Target, a colicin E3-like ribonuclease domain-containing protein from Photorhabdus: MAAQVISSNGMIKDNRLTKLNNRDVYKGKDGYLYALDTQHGRFEQVHPKTGKHQGEVDMGMRPIDNSIDKSGSHDLKVK

Starting antibody Fv, numbered sequentially along each chain: VH: EVQLQQSGPELVRPGASMKISCKASGYTFTDYFMNWVKQSHGKNLEWIGLIFPLYNAASYNQKFKGKATLTVDKSSSTAYMELLSLTSEDSAVYYCARTDLFYLDESSFDYWGQGTTLTVSS VL: QAVVTQESALTTSPGETVTLTCRSSTGAVDDDYIVNWVQEKPDHLFTGLIGGTSTRVPGVPARFSGSLIGDKAALTITGAQTEDEAIYFCALHYARVWVFGGGTKLTVL

The two are predicted to dock like this:
Amino acid sequence: MAAQVISSNGMIKDNRLTKLNNRDVYKGKDGYLYALDTQHGRFEQVHPKTGKHQGEVDMGMRPIDNSIDKSGSHDLKVK
Amino acid sequence: EVQLQQSGPELVRPGASMKISCKASGYTFTDYFMNWVKQSHGKNLEWIGLIFPLYNAASYNQKFKGKATLTVDKSSSTAYMELLSLTSEDSAVYYCARTDLFYLDESSFDYWGQGTTLTVSS
Amino acid sequence: QAVVTQESALTTSPGETVTLTCRSSTGAVDDDYIVNWVQEKPDHLFTGLIGGTSTRVPGVPARFSGSLIGDKAALTITGAQTEDEAIYFCALHYARVWVFGGGTKLTVL
């Protein structure tokens, strides 16, 4: 299911950021970075410039309310 | 050459709903976020939310959830904002404003619509 | 939600350098924020000046520059012109949300 969402929304795996973060990182056509949360079937949405977690999106790419994790544990390295 | 043309001013009664349009031209509509902003008393700006037209995915300021609904019509390059259950506190000038993609051009509110004045009156 | 504070008014003269500031109630405006500056001229004419904290929107005169100074975002106009008389808003982006400041009325005499 996740692989089809990635393909149908034109999300492209970023090999540099994947290596930098030791997990699969995708670029969306909206400019955000995405990492799959397989446990909940969602994407962690991350700001491409700051690497800060912005919350989660569902499998329709819609933001999920009150899903931001300010602790930094879902942040991504971008430099 | 980028233009955001909004629908004209509206006078409505409390309790009604209404929809403001924002027609985009001069750029690829699906490549940019469309934002909506409320200006109260000719001064204060409040960000209502944005929509990414390609994904048809909207994100809202929590204050405006339940008040505003953002949609797009990709075929006409037009964004819409519907305001529900209007009260006098919704009287304001409303703007659409484009922001570019974060990773390409550093996010900026580069082009704005001309504004739509909404008056809610008994 | 954060409160974003700007000077309510500033006065300058043609040719002078003036700096407008933008502060957040949640703490220092640092690299975790995306800062925008927008100009409003009479009859609700809004134009973008600065995005990404320091990047001029194409077509914006070089006298406008954005930066971080101390714990605030700043818009500097180097060599102010009479046509720069306007209201200037900053907007801060954090966690999917934009918050606008109250605006600074710049008078050029």
């Amino acid at each position: 299911m996740a692989a089809q969402v990635i393909s149908s929304n034109g999300m492209i795996k970023d090999n540099r950021l994947t290596k930098l973060n030791n997990r699969d990182v995708y670029k969306g056509k909206d400019g955000y970075l995405y990492a799959l949360d397989t446990q909940h079937g969602r994407f962690e949405q991350v700001h491409p410039k700051t690497g800060k977690h912005q919350g989660e999106v569902d499998m329709g790419m819609r933001p999920i309310d009150n899903s931001i994790d300010k602790s930094g544990s879902h942040d991504l390295k971008v430099k | 050459e980028v233009q955001l043309q909004q629908s004209g001013p509206e006078l409505v009664r409390p309790g009604a709903s209404m929809k403001i349009s924002c027609k985009a031209s001069g750029y690829t509509f699906t490549d940019y976020f469309m934002n909506w902003v409320k200006q109260s008393h000719g001064k204060n700006l409040e960000w209502i939310g944005l929509i990414f037209p390609l994904y048809n995915a909207a994100s809202y300021n929590q204050k405006f959830k339940g008040k505003a609904t953002l949609t797009v019509d990709k075929s006409s390059s037009t964004a819409y904002m519907e305001l529900l259950s209007l009260t006098s506190e919704d009287s304001a000038v409303y703007y659409c404003a484009r922001t570019d993609l974060f990773y390409l051009d550093e996010s900026s509110f580069d082009y704005w619509g001309q504004g739509t004045t909404l008056t809610v009156s008994s | 939600q954060a409160v974003v504070t700007q000077e309510s008014a500033l006065t300058t003269s043609p040719g002078e350098t003036v700096t407008l500031t933008c502060r957040s109630s949640t703490g220092a405006v640092d690299d975790d924020y995306i800062v925008n500056w927008v100009q409003e001229k009479p009859d609700h004419l809004f134009t973008g000046l600065i995005g990404g904290t320091s990047t001029r929107v194409p077509g914006v005169p070089a006298r406008f520059s954005g930066s971080l100074i101390g714990d605030k975002a700043a818009l500097t106009i180097t060599g102010a012109q009479t046509e720069d008389e306007a209201i200037y808003f900053c907007a801060l982006h954090y966690a999917r949300v934009w918050v606008f400041g109250g605006g600074t009325k710049l008078t050029v005499l």

The site spanned several target loops and adjoining strands. Heavy-chain CDR-H2 and CDR-H3 gathered around target K29 through Y32 and reached P48 and M61, while the light chain met target Q45 and the stretch from K52 to E56. All structures and binding effects described here were computed, not measured. Each candidate was built on the best design so far, the incumbent, and compared with it.

The first candidate, heavy-chain Y103A with light-chain D32P and A95T, gave a large loss in predicted affinity. Y103 had rested against target G31 and P48, D32 had formed a salt bridge with target K52, and the A95 backbone had hydrogen-bonded to target Q54. The substitutions removed a ring and a charge, but the candidate could not be docked reliably and their effects could not be separated.

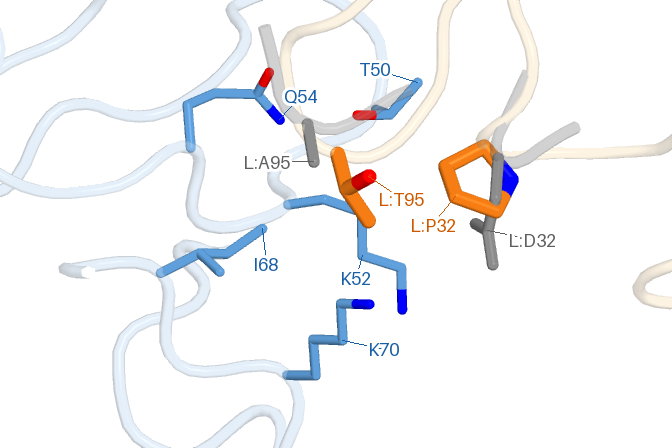
Light-chain D32P and A95T, overlaid on the earlier pose near target K52 and Q54, with old side chains gray, new ones orange and target residues blue. Dashes in these pictures mark polar contacts in a single prediction; only those that persist from model to model count as bonds in the text.

Heavy-chain F52M with F102Q seemed to hurt predicted binding badly. F52 had lain against target K29 and D30, and F102 against target Y32 and P48. Exchanging flat rings for flexible chains may have weakened both patches, although no dependable pose emerged to show this.

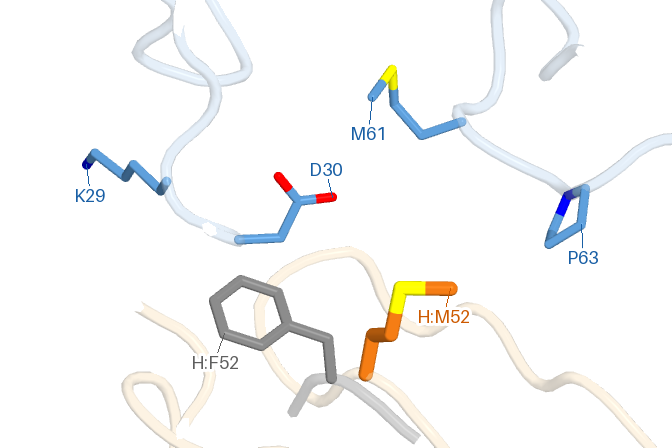
Heavy-chain F52M with target K29, D30, M61 and P63.

The computed effect of heavy-chain S59F with Y103H was strongly detrimental. S59 had only grazed target P63, so phenylalanine added bulk at the edge of the interface, while histidine offered target G31 and P48 a smaller, more polar ring. The binding mode became uncertain, and either substitution could have been responsible.

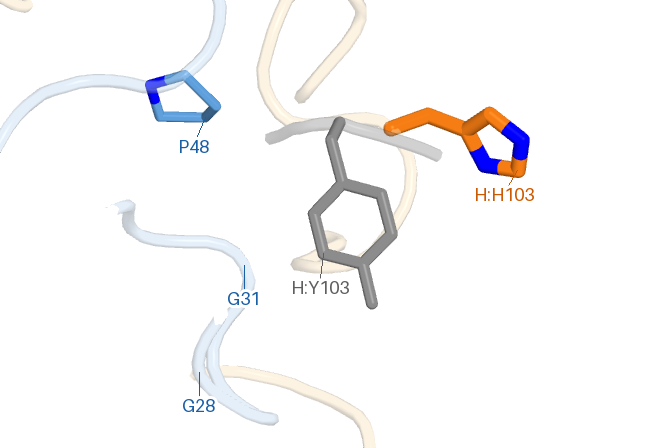
Heavy-chain Y103H, overlaid on the earlier pose beside target G28, G31 and P48.

In the light-chain R96Y mutant, predicted binding was greatly diminished. R96, in CDR-L3, had hydrogen-bonded to target Q45 and the backbone of Q54 and E56, and had lain along Q54, G55 and P63. Tyrosine gave no reliable pose, probably because one hydroxyl cannot replace the multiple hydrogen-bond donors of arginine.

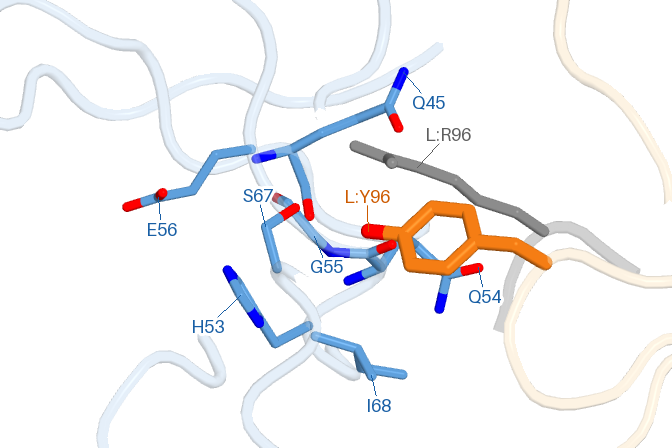
Light-chain R96Y, overlaid on the earlier pose among target Q45, Q54, G55 and E56.

The light-chain Y94K variant showed a steep fall in predicted affinity. Y94 had made no persistent contact with the target, so lost contacts did not explain the result or the uncertain docking. The tyrosine may have supported the conformation of CDR-L3.

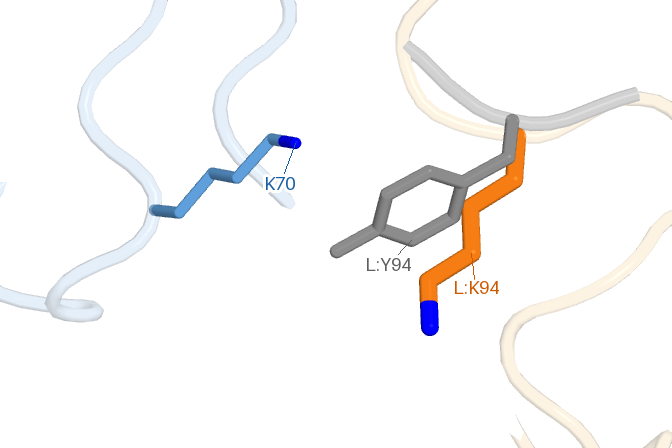
Light-chain Y94K near target K70.

The heavy-chain F52I substitution appeared to hurt modelled binding. Isoleucine kept the position hydrophobic, yet the complex was no longer placed with confidence. This suggested that the surface at target K29 and D30 suited a broad, flat ring better than a branched aliphatic group.

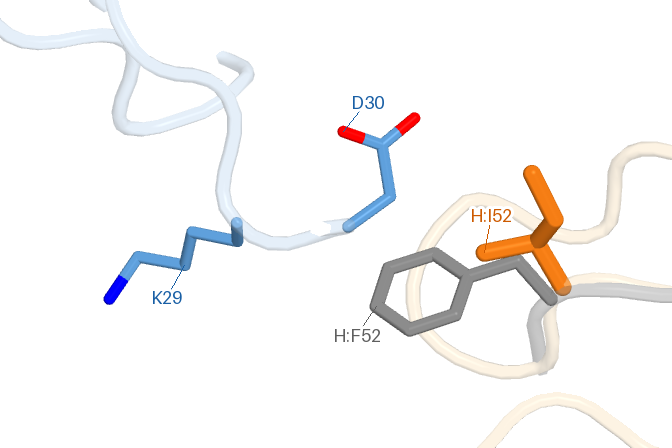
Heavy-chain F52I, overlaid on the earlier pose next to target K29 and D30.

The effect of light-chain R96M on predicted binding was severely unfavorable, and no trustworthy pose was found. Methionine retains much of the length and flexibility of arginine but has no charge and no side-chain donors. Together with R96Y, it implied that the polar contacts to target Q45, Q54 and E56 mattered beyond simply filling the space.

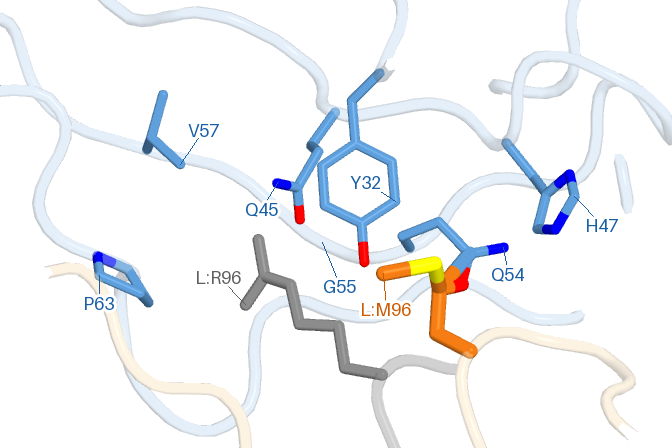
Light-chain R96M with target Y32, Q45, Q54, G55 and P63.

With light-chain T55N and A95L, predicted binding was enhanced. Position 55, in CDR-L2, had no lasting target contact as either residue. At position 95, the backbone hydrogen bond to target Q54 gave way to leucine packing against target I68 and K70. This added nonpolar contact was the likelier source of the gain, although neither substitution was tested alone. Both were carried forward in the new incumbent.

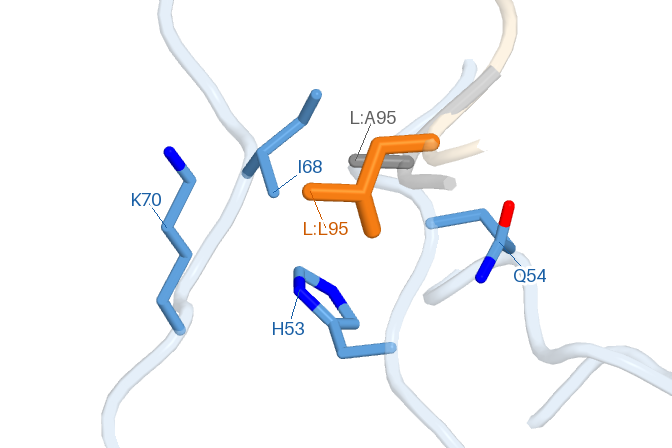
Light-chain A95L with target H53, Q54, I68 and K70.

The heavy-chain F52E variant suffered a large loss in predicted affinity and could not be positioned reliably. Although target K29 offered a positive charge, glutamate removed the ring that had covered K29 and D30 and risked repulsion from D30. As with isoleucine, loss of the flat packing surface was a plausible cause.

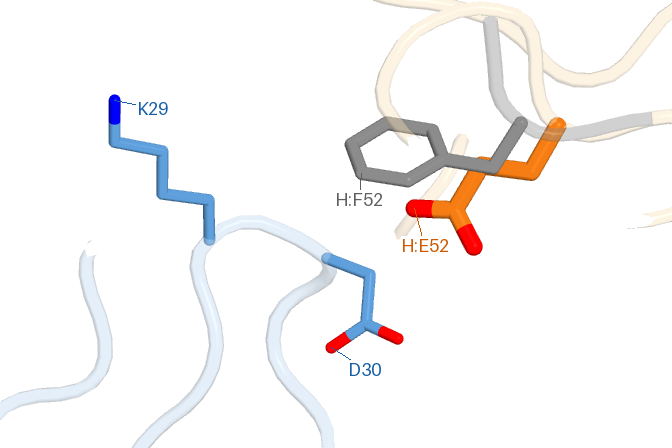
Heavy-chain F52E beside target K29 and D30.

Combining heavy-chain F33L and D110K with light-chain D31E seemed to help predicted binding greatly. D31 had only brushed target H47, K49 and T50, whereas the longer E31 made a backbone hydrogen bond with H47 and packed against T50. L33 gave up the contact of F33 with target D30, and position 110 had no steady contact before or after.

Elsewhere, heavy-chain S59 settled against target P63 and light-chain R96 gained a hydrogen bond to target S67. Heavy-chain Y55 lost its hydrogen bond to the target N9 backbone, and heavy-chain F102 left target P48. The pattern suggested a modest reseating of the Fv that could not be credited to one substitution. All three entered the incumbent.

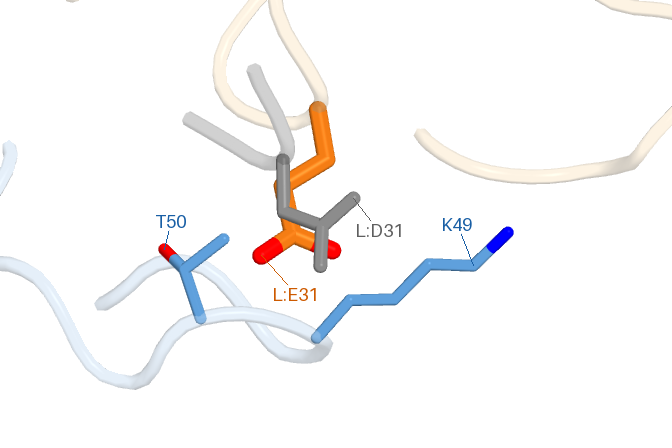
Light-chain D31E with target K49 and T50.

The modelled effect of light-chain Y94H was detrimental. Neither tyrosine nor histidine touched the target consistently, so the contacts again offered no explanation. The losses with both lysine and histidine were compatible with a structural role for the larger tyrosine ring.

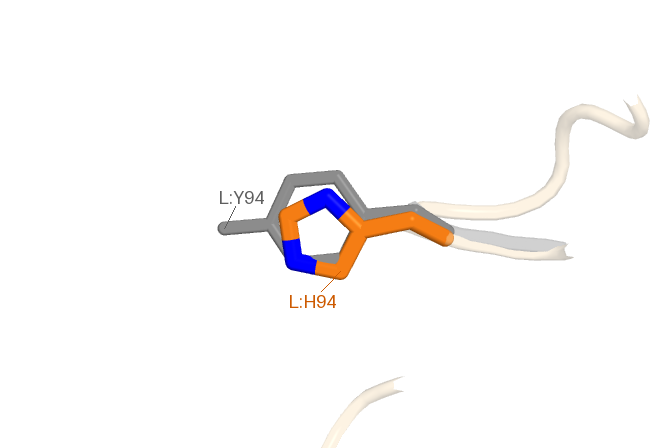
Light-chain Y94H, with no target residue close enough to be drawn.

For the light-chain L95K mutant, computed binding was sharply diminished. In this incumbent, L95 had packed against target Q54 and I68. Lysine yielded no dependable pose, perhaps because it brought a positive charge to a partly nonpolar patch close to target K70.

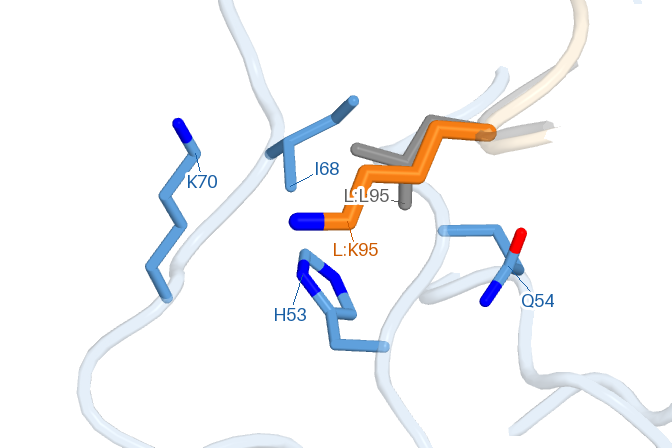
Light-chain L95K with target H53, Q54, I68 and K70.

The variant carrying heavy-chain F52Y and light-chain D32Y lost much of its predicted affinity. D32 had hydrogen-bonded to target T50 and paired with K52, and tyrosine could not preserve that salt bridge. F52Y kept a ring for target K29 and D30 and was chemically the milder change, but the unresolved pose and the pairing left the cause open.

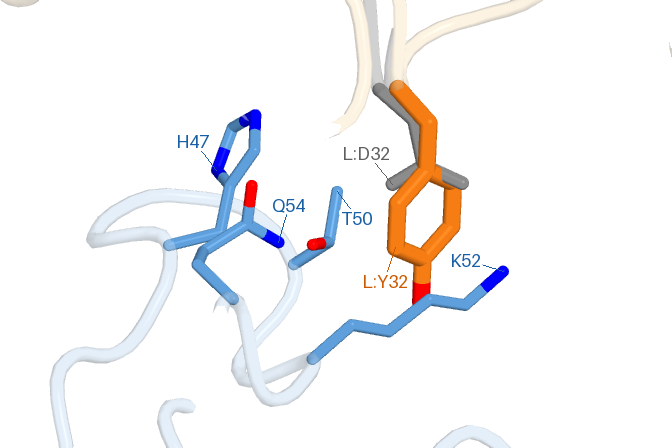
Light-chain D32Y, overlaid on the earlier pose near target H47, T50, K52 and Q54.

The heavy-chain L104S substitution appeared to help predicted binding. Neither residue at this CDR-H3 position made steady contact with the target. Nearby heavy-chain F102, however, gained packing against target D30, while heavy-chain framework K65 lost packing against target D65 but kept its salt bridge. The small polar serine may have acted indirectly by letting the loop settle differently. This candidate became the incumbent.

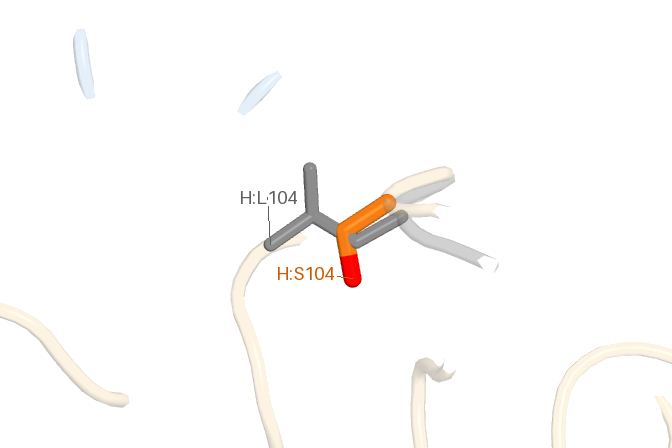
Heavy-chain L104S, with no target residue near enough to be shown.

The predicted effect of heavy-chain L54A with light-chain H93G and L95A was strongly unfavorable. A54 no longer reached target K29, and G93 lost a marginal contact with target Y32. A95 recovered the backbone hydrogen bond to target Q54 but abandoned I68. Heavy-chain F102 also lost its packing and backbone hydrogen bond with target D30, and light-chain E31 lost its bond to H47. Gains by heavy-chain Y55 at target N9 and light-chain R96 at target Y32 and Q45 evidently did not compensate for the combined truncations.

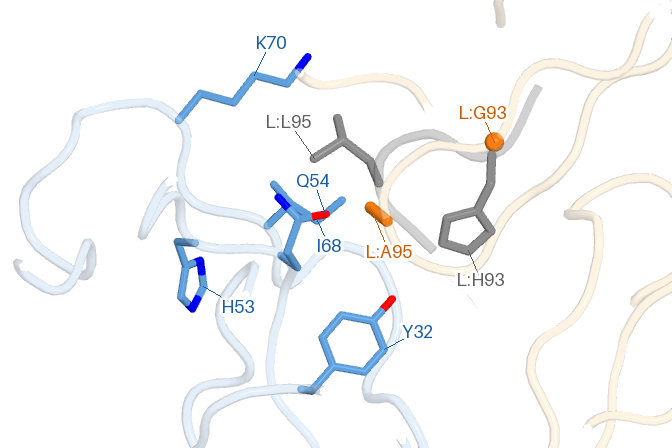
Light-chain L95A and H93G with target Y32, Q54, I68 and K70.

In the mutant bearing heavy-chain F52Y, A58F and Y103S, modelled binding was greatly diminished. Y52 kept its packing and added a hydrogen bond to the target K29 backbone, and F58 extended a faint contact with target P63 into packing on R62 and P63. S103, however, lost the contacts of Y103 with target Y32, H47 and P48. Heavy-chain F102 no longer packed on target D30, and the hydrogen bonds of light-chain E31 to target H47 and R96 to target S67 disappeared. Removal of the Y103 ring was a likely cause, though it was not isolated.

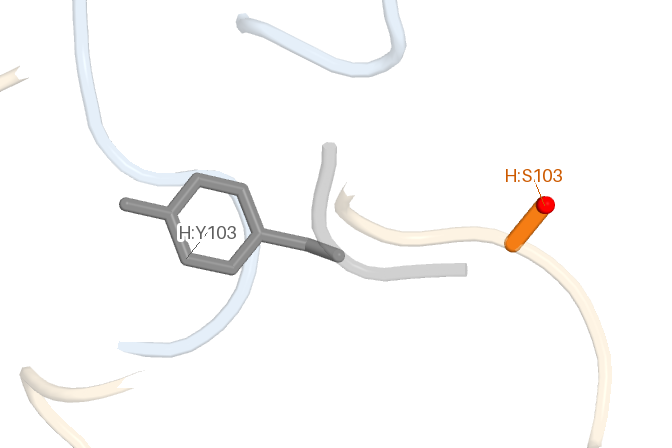
Heavy-chain Y103S, with the earlier binder overlaid on the new pose and no target residue within drawing range.

The heavy-chain Y55T and F102W variant showed a large drop in predicted affinity. Y55 had contacted target N9, K29, D30 and M61 and hydrogen-bonded to the K29 backbone, whereas the short threonine only skimmed N9. W102 retained the contacts of F102 with target D30 and Y32, including the backbone hydrogen bond. The contacts therefore pointed to Y55T, although a cost from the bulkier tryptophan was not excluded.

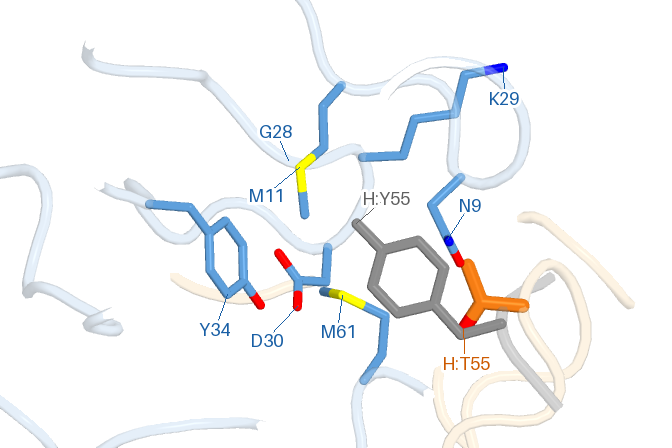
Heavy-chain Y55T with target N9, K29, D30 and M61.

The best design overall was the incumbent established by L104S. It carried heavy-chain F33L, L104S and D110K and light-chain D31E, T55N and A95L. Its interface was modelled with confidence, and it was predicted to bind far better than the starting Fv.

Final sequence: VH: EVQLQQSGPELVRPGASMKISCKASGYTFTDYLMNWVKQSHGKNLEWIGLIFPLYNAASYNQKFKGKATLTVDKSSSTAYMELLSLTSEDSAVYYCARTDLFYSDESSFKYWGQGTTLTVSS VL: QAVVTQESALTTSPGETVTLTCRSSTGAVDEDYIVNWVQEKPDHLFTGLIGGTSNRVPGVPARFSGSLIGDKAALTITGAQTEDEAIYFCALHYLRVWVFGGGTKLTVL

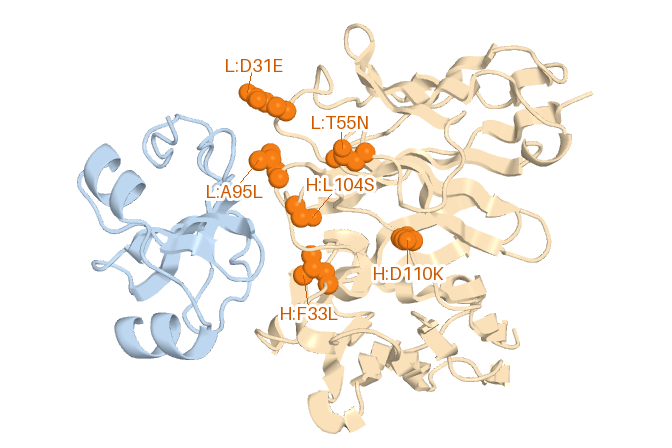
The final complex, with the target pale blue, the binder pale orange and side chains that differ from the start shown as orange spheres.

On the heavy chain, the predictions favored broad rings over the target loops: F52 and Y55 around target K29 and D30, supported by L54, and F102 and Y103 across target D30, Y32, H47 and P48. A small polar residue was preferred to leucine at position 104. On the light chain, they favored arginine at 96 for its hydrogen bonds to target Q45, S67 and nearby backbone, leucine at 95 against target Q54 and I68, and the acidic E31 and D32 facing target H47, T50 and K52.

Single substitutions argued against nonaromatic residues at heavy-chain 52, uncharged replacements for light-chain R96, lysine at light-chain 95, and replacing light-chain Y94 despite its lack of direct contact. Combined substitutions argued, less conclusively, against shrinking heavy-chain Y55 or Y103 and against removing the charge of light-chain D32.